The site on this ferritin/DPS domain protein from Planctomycetaceae posed a mixed chemical problem: aromatic rings and leucines lay among charged and polar groups, so a binder had to cover greasy surface without stranding groups that need hydrogen bonds. All structures and binding outcomes here were computed, not measured.

Target: MTANSSAHRKLIHHNRSLSELAVQLKRSFLQYLAYTSPYIPPEAHSIWRTLGQLAETQLSHAEAILDLLSDRRFVALDSAFPMEFATHHYVSLNYLLRPLCLDQQQRASLARQAAHELMDDVEARPLLERIASGEALISQEIEKLQQGIAQN

Starting minibinder, 92 residues: MSKEEIKEMVDYVLKKAKLEYPEGFDLEEFREGLFEILYDNFGEENKNLDFPPILHEIYKLALEHGYPKEEAKEAASKIMGEAAYFVMKKSS

Modelled complex:
């Protein structure tokens, strides 16, 4: 009975950590930019297309976590953006790549941290290792984009 | 961040953003409004990385101070970009 209670508490902790990571991935700055469709000057169309692809990849990471939580019958946290963000062309991409790069570095760090923390969760660990690797690649791609246009 | 650090951030942002100001623009009143927005989100133990609401507040501030709609969007984007960079460099 005591061993079952300890295993049960550990699983609850694992599922809360998974749910929190999913929220962090769905409410990232990258997801915000994809949601608001900022002004894209003609010379940045290629950059915007790349960011959209990275945002879809990041969303697939969050969805994979939510699928695992659904299989475990754990109710995950909601991550909807506020309504006032619906104003299109509100921001200019050129000025936001630097903070985007820093935000994504934090997302990648959170994913690596979760993979380490949950390394004895045999179902979550391989998923989190893939997500951590994927989030790190997203970070590297955004860094390349930021460096490619950072003239100052 | 302390109030002194937020003041430093405001000074940094206004210097780096290189904004073009509308006619009759009251820079000191704008600076005070920007300070309040940034302090509410990054002051003391706050570290709000949910940037979209902050960007919206800065946009509204620019509108209140005479920027036309499209120029207000650009000014807010410049300000938010420099503010976010400042905050994230402080925490790394």

Each step altered the parent, the best design so far. Substituted residues belong to the binder, and their contact partners to the target.

## Step 1: Tyr12, Lys78, Met88

The substitutions were Tyr12 to Gln, Lys78 to Ala and Met88 to Leu. Tyr12, in helix 1, had no steady partner; in helix 4, Lys78 lay against Tyr95 and Met88 against Leu102. Computed binding went down. No reliable pose emerged, perhaps because the shorter helix 4 side chains covered less.

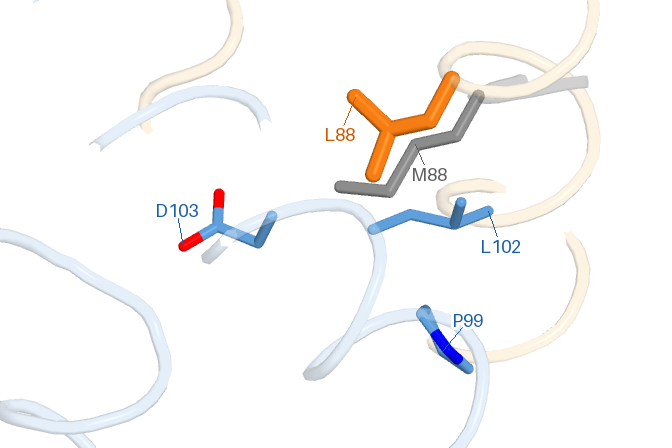
Met88 to Leu near Pro99, Leu102 and Asp103, with the old side chain gray, the new orange and target residues blue. Here and below, any dashes link polar atoms that lie close in one sampled model; the text follows the consensus of the predictions, so the two can differ.

## Step 2: Pro52, Tyr59

In helix 3, Pro52 to Trp replaced a residue touching Tyr32 and Phe85, and Tyr59 to Leu one touching Tyr90. The pair was predicted to be deleterious. Placement was uncertain; tryptophan may have been too bulky.

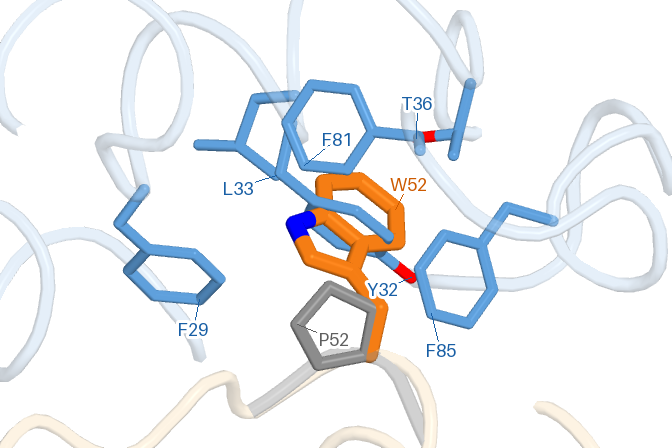
Pro52 to Trp, overlaid on the parent's pose beside target Tyr32 and Phe85.

## Step 3: Pro53, Tyr59, Ser77

Pro53 to Met, Tyr59 to Thr and Ser77 to Asn came together. Pro53 had met Phe85 and Tyr59 had met Tyr90, while Ser77 grazed the surface around Tyr95. The result was a predicted loss. The pose was unresolved, possibly reflecting the removal of two packing rings.

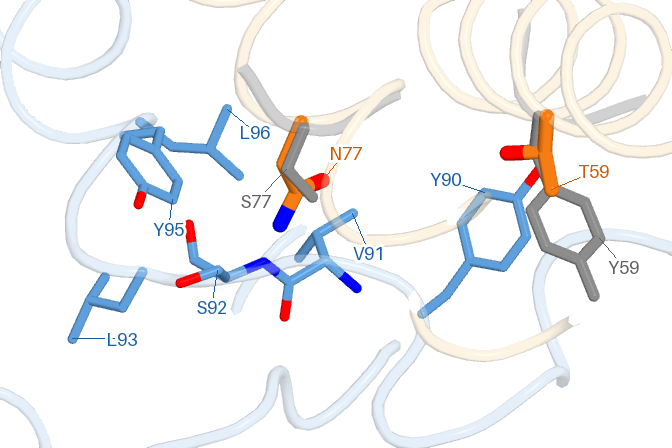
Ser77 to Asn and Tyr59 to Thr, overlaid near target Tyr90 and Tyr95.

## Step 4: Lys73, Ala84, Met88

Helix 4 received Lys73 to Arg, Ala84 to Val and Met88 to His. Lys73 had contacted His89 and Tyr90, Ala84 Pro99, and Met88 Leu102. This variant was inferior by the score. It lacked a dependable pose; polar histidine might suit Leu102 poorly.

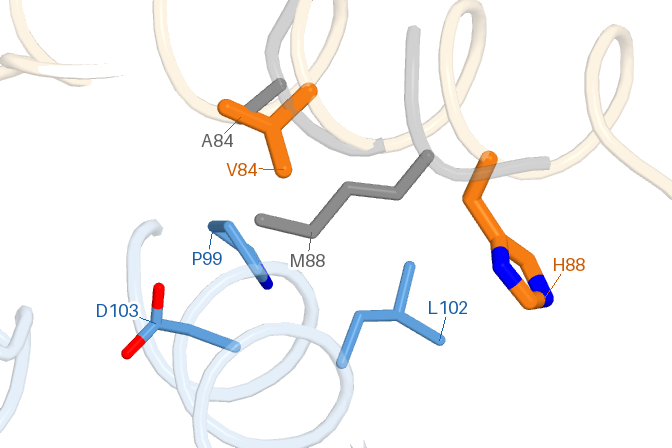
Met88 to His and Ala84 to Val, overlaid near target Pro99 and Leu102.

## Step 5: His56, Lys73, Ser77

His56 to Lys changed a helix 3 residue that brushed Glu84 and Tyr90, alongside Lys73 to Phe and Ser77 to Phe, both also near Tyr90. Computed binding fell. No clear arrangement was found, and two added rings may have crowded that patch.

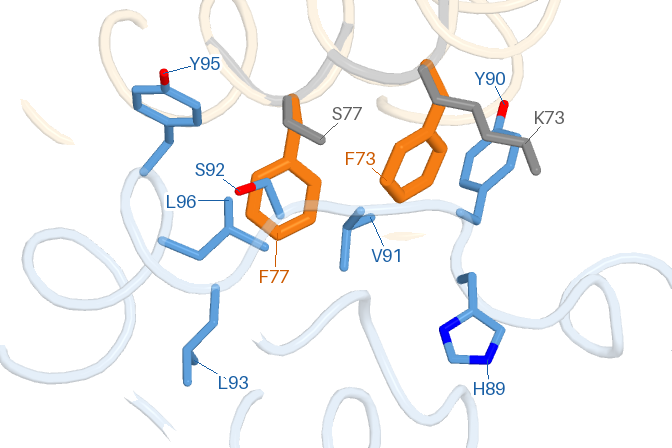
Ser77 to Phe and Lys73 to Phe, overlaid near target His89, Tyr90 and Tyr95.

## Step 6: Leu49, Leu55, His56

Leu49 to Asn altered a loop residue resting on Gln106, while Leu55 to Ser and His56 to Ile altered neighbours of target Tyr90. A predicted loss followed. The binder had no settled position, plausibly for want of the leucines' nonpolar surface.

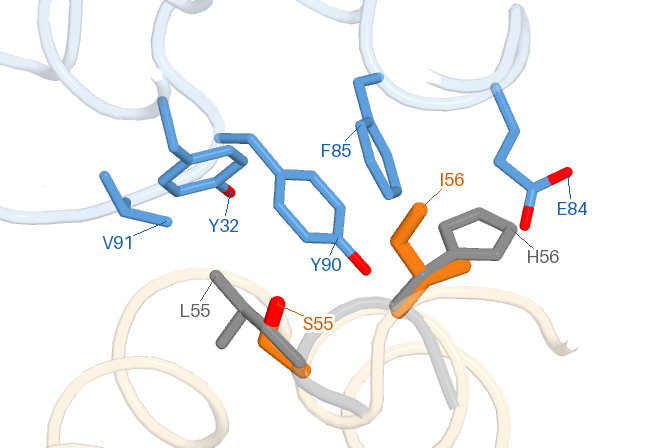
Leu55 to Ser and His56 to Ile, overlaid near target Tyr32 and Tyr90.

## Step 7: Tyr59, Lys73, Gly81

Tyr59 to Asn and Lys73 to Ala changed two contacts with Tyr90; Gly81 to Lys changed a residue skimming Tyr95 and Pro99. The set was predicted to be deleterious. Its geometry was uncertain, though lysine may not have fitted in glycine's place.

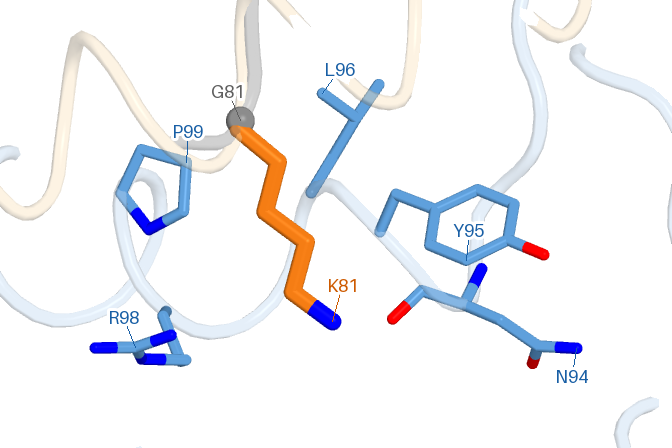
Gly81 to Lys, overlaid near target Tyr95, Arg98 and Pro99.

## Step 8: Ser77, Glu82

Ser77 to Asp, near target Tyr95 and Leu96, accompanied Glu82 to Tyr, at a salt bridge with Arg98. Computed binding dropped, leaving the starting design as parent. No trustworthy pose resulted; burying aspartate or losing the charge pair could have been responsible.

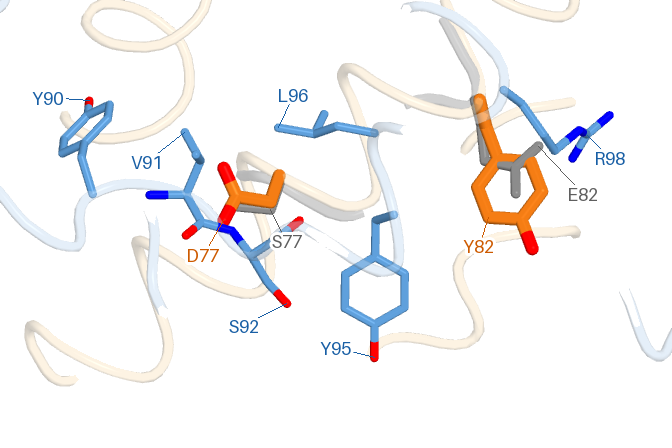
Ser77 to Asp and Glu82 to Tyr, overlaid near target Tyr95 and Arg98.

## Step 9: His56, Lys73, Met80

This step combined His56 to Glu, Lys73 to Ala and Met80 to Leu. His56 had lightly touched Glu84 and Tyr90, Lys73 had leaned on His89 and Tyr90, and Met80 had no consistent partner. The predicted gain was large, and all three were carried forward.

Glu56 hydrogen-bonded to Tyr32 and lay against it and Phe85. Ala73 met Tyr90 and Val91, and Leu80 reached Pro99. Elsewhere in the binder, Leu55 moved from Tyr90 to Tyr32 and Leu96, and the Leu49 backbone hydrogen-bonded to Gln106. A carboxylate suits a tyrosine hydroxyl, and leucine suits proline's nonpolar ring, so both probably helped, though neither was tested alone. Ala73 had also appeared in step 7, so it did not guarantee a gain.

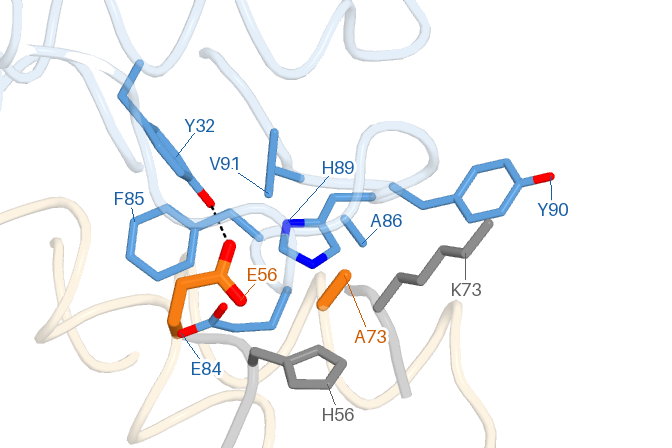
His56 to Glu and Lys73 to Ala beside target Tyr32, Phe85, Tyr90 and Val91.

## Step 10: Phe51, Pro52

Phe51 to Leu and Pro52 to Thr altered the start of helix 3. Phe51 had covered Phe29, Pro99, Leu102 and Asp103; Pro52 had nestled among Phe29, Tyr32 and Phe81. Computed binding went down sharply. The pose became unreliable, perhaps because proline's rigid ring had both shaped the helix and fitted the aromatic cluster.

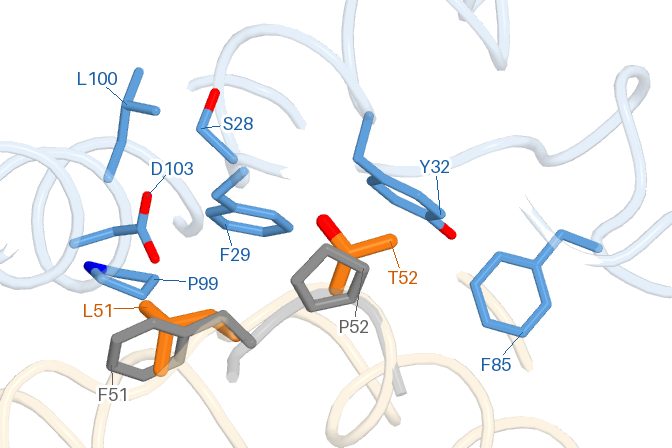
Phe51 to Leu and Pro52 to Thr, overlaid near target Phe29 and Tyr32.

## Step 11: Phe51, Ala73

Phe51 to Ile revisited the position between target Phe29 and Asp103, while Ala73 to Ile enlarged a residue touching Tyr90 and Val91. The variant was superior by the score and became the parent.

Ile51 retained Phe29 and Asp103, adding a backbone hydrogen bond to the latter, and Ile73 rested on His88. Binder Asn48 gained a hydrogen bond to Gln106, while Leu49 traded its own for packing against Leu102 and Gln106. Binder Leu55 lost Leu96, and Ser77 lost a hydrogen bond to the Ser92 backbone. The smaller residue at 51 may have let the backbone approach, but Ile73 could share the credit.

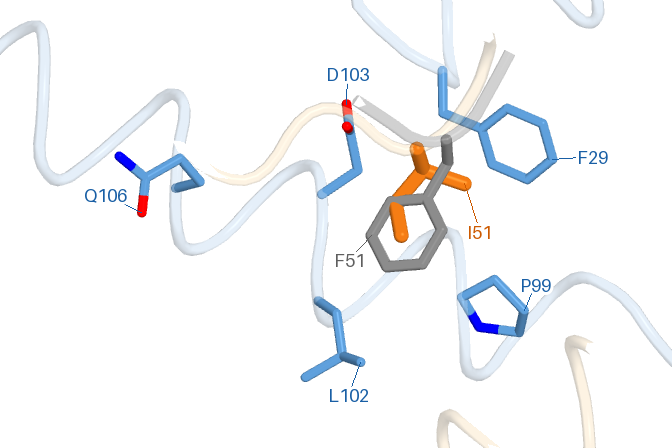
Phe51 to Ile beside target Phe29, Asp103 and Gln106.

## Step 12: Ile51, Glu70, Lys78

Ile51 to Arg was joined by Glu70 to Val and Lys78 to Leu. Ile51 had engaged Phe29 and Asp103, Glu70 had grazed Tyr90, and Lys78 had lain along Tyr95. The predicted loss was large. No convincing pose remained; arginine may have been too long and polar beside Phe29, despite the nearby aspartate.

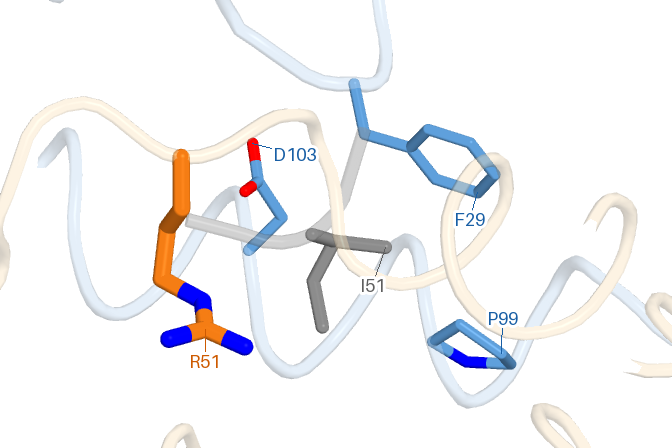
Ile51 to Arg, overlaid near target Phe29, Pro99 and Asp103.

## Step 13: Pro52, Glu56

Pro52 to Phe changed a residue in the target's aromatic cluster, and Glu56 to Tyr one hydrogen-bonded to Tyr32, His88 and the Ala86 backbone. Together they were predicted to be strongly deleterious.

Phe52 touched Tyr32, Phe81, Pro82 and Phe85, but no longer Ser28 or Phe29. Tyr56 lay against Pro82, Glu84 and Phe85, hydrogen-bonding only to Glu84, and binder Ser77 left Tyr95 and Leu96. The new aromatic packing apparently could not replace glutamate's polar network.

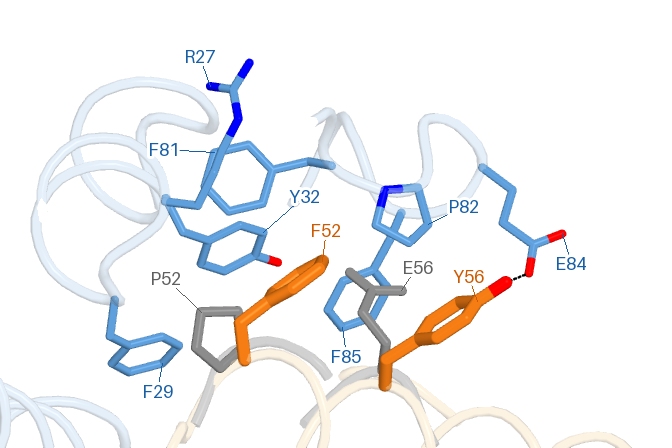
Pro52 to Phe and Glu56 to Tyr beside target Tyr32, Phe81, Glu84 and Phe85.

## Step 14: Leu49, Glu56, Ala84

Next came Leu49 to Arg, Glu56 to Met and Ala84 to Glu. Leu49 had contacted Leu102, Gln106 and Arg107, Glu56 had held its network, and Ala84 had faced Arg98, Pro99 and Leu102. Computed binding fell steeply. Placement was doubtful; methionine cannot reproduce glutamate's hydrogen bonds, and new charges near Leu102 were possibly costly.

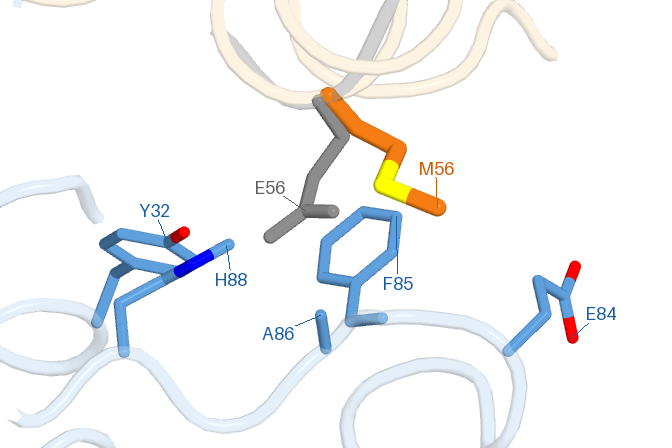
Glu56 to Met, overlaid near target Tyr32, Ala86 and His88.

## Step 15: Glu56, Ser77, Gly81

Glu56 to Trp, at the same network, accompanied Ser77 to Val and Gly81 to Met, both facing Tyr95. The variant was far inferior by the score. It had no well-defined pose, suggesting lost hydrogen bonds, crowding or both.

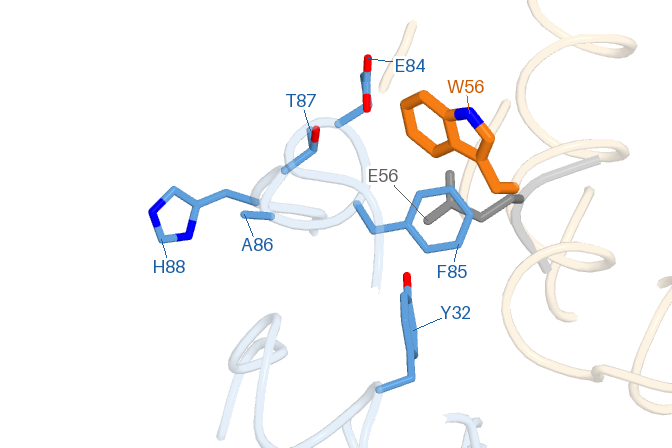
Glu56 to Trp beside target Tyr32, Phe85 and His88.

## What the predictions favored

The best design came from step 11 and differed from the start by Phe51 to Ile, His56 to Glu, Lys73 to Ile and Met80 to Leu.

Final sequence: MSKEEIKEMVDYVLKKAKLEYPEGFDLEEFREGLFEILYDNFGEENKNLDIPPILEEIYKLALEHGYPKEEAIEAASKILGEAAYFVMKKSS

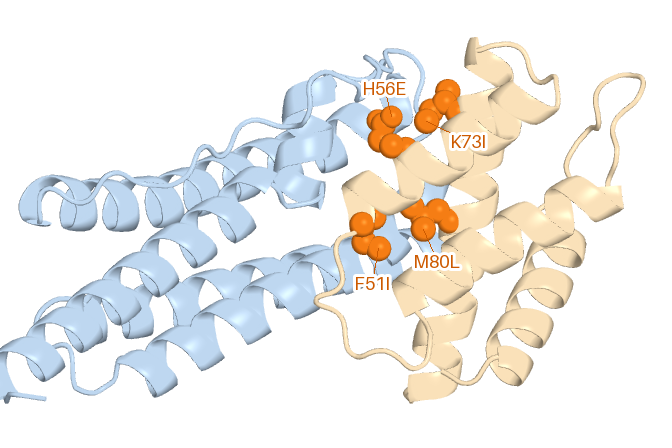
The final complex, with the target pale blue, the binder pale orange and side chains differing from the start as orange spheres.

The predictions favored compact nonpolar binder residues, Ile51, Pro52 and Leu55, against the target's Phe29 and Tyr32 patch, with Glu56 hydrogen-bonding to Tyr32, His88 and the Ala86 backbone. The binder's Asn48 and Leu49 engaged Gln106. Along helix 4, Ile73 covered target His88, while Leu80, Ala84 and Met88 offered nonpolar surface around target Pro99 and Leu102.

Because substitutions always came in groups, the cautions remain inferences: the predictions favored keeping binder positions 77, 81 and 84 small, and avoiding arginine at 51, replacement of Pro52 or loss of the carboxylate at 56.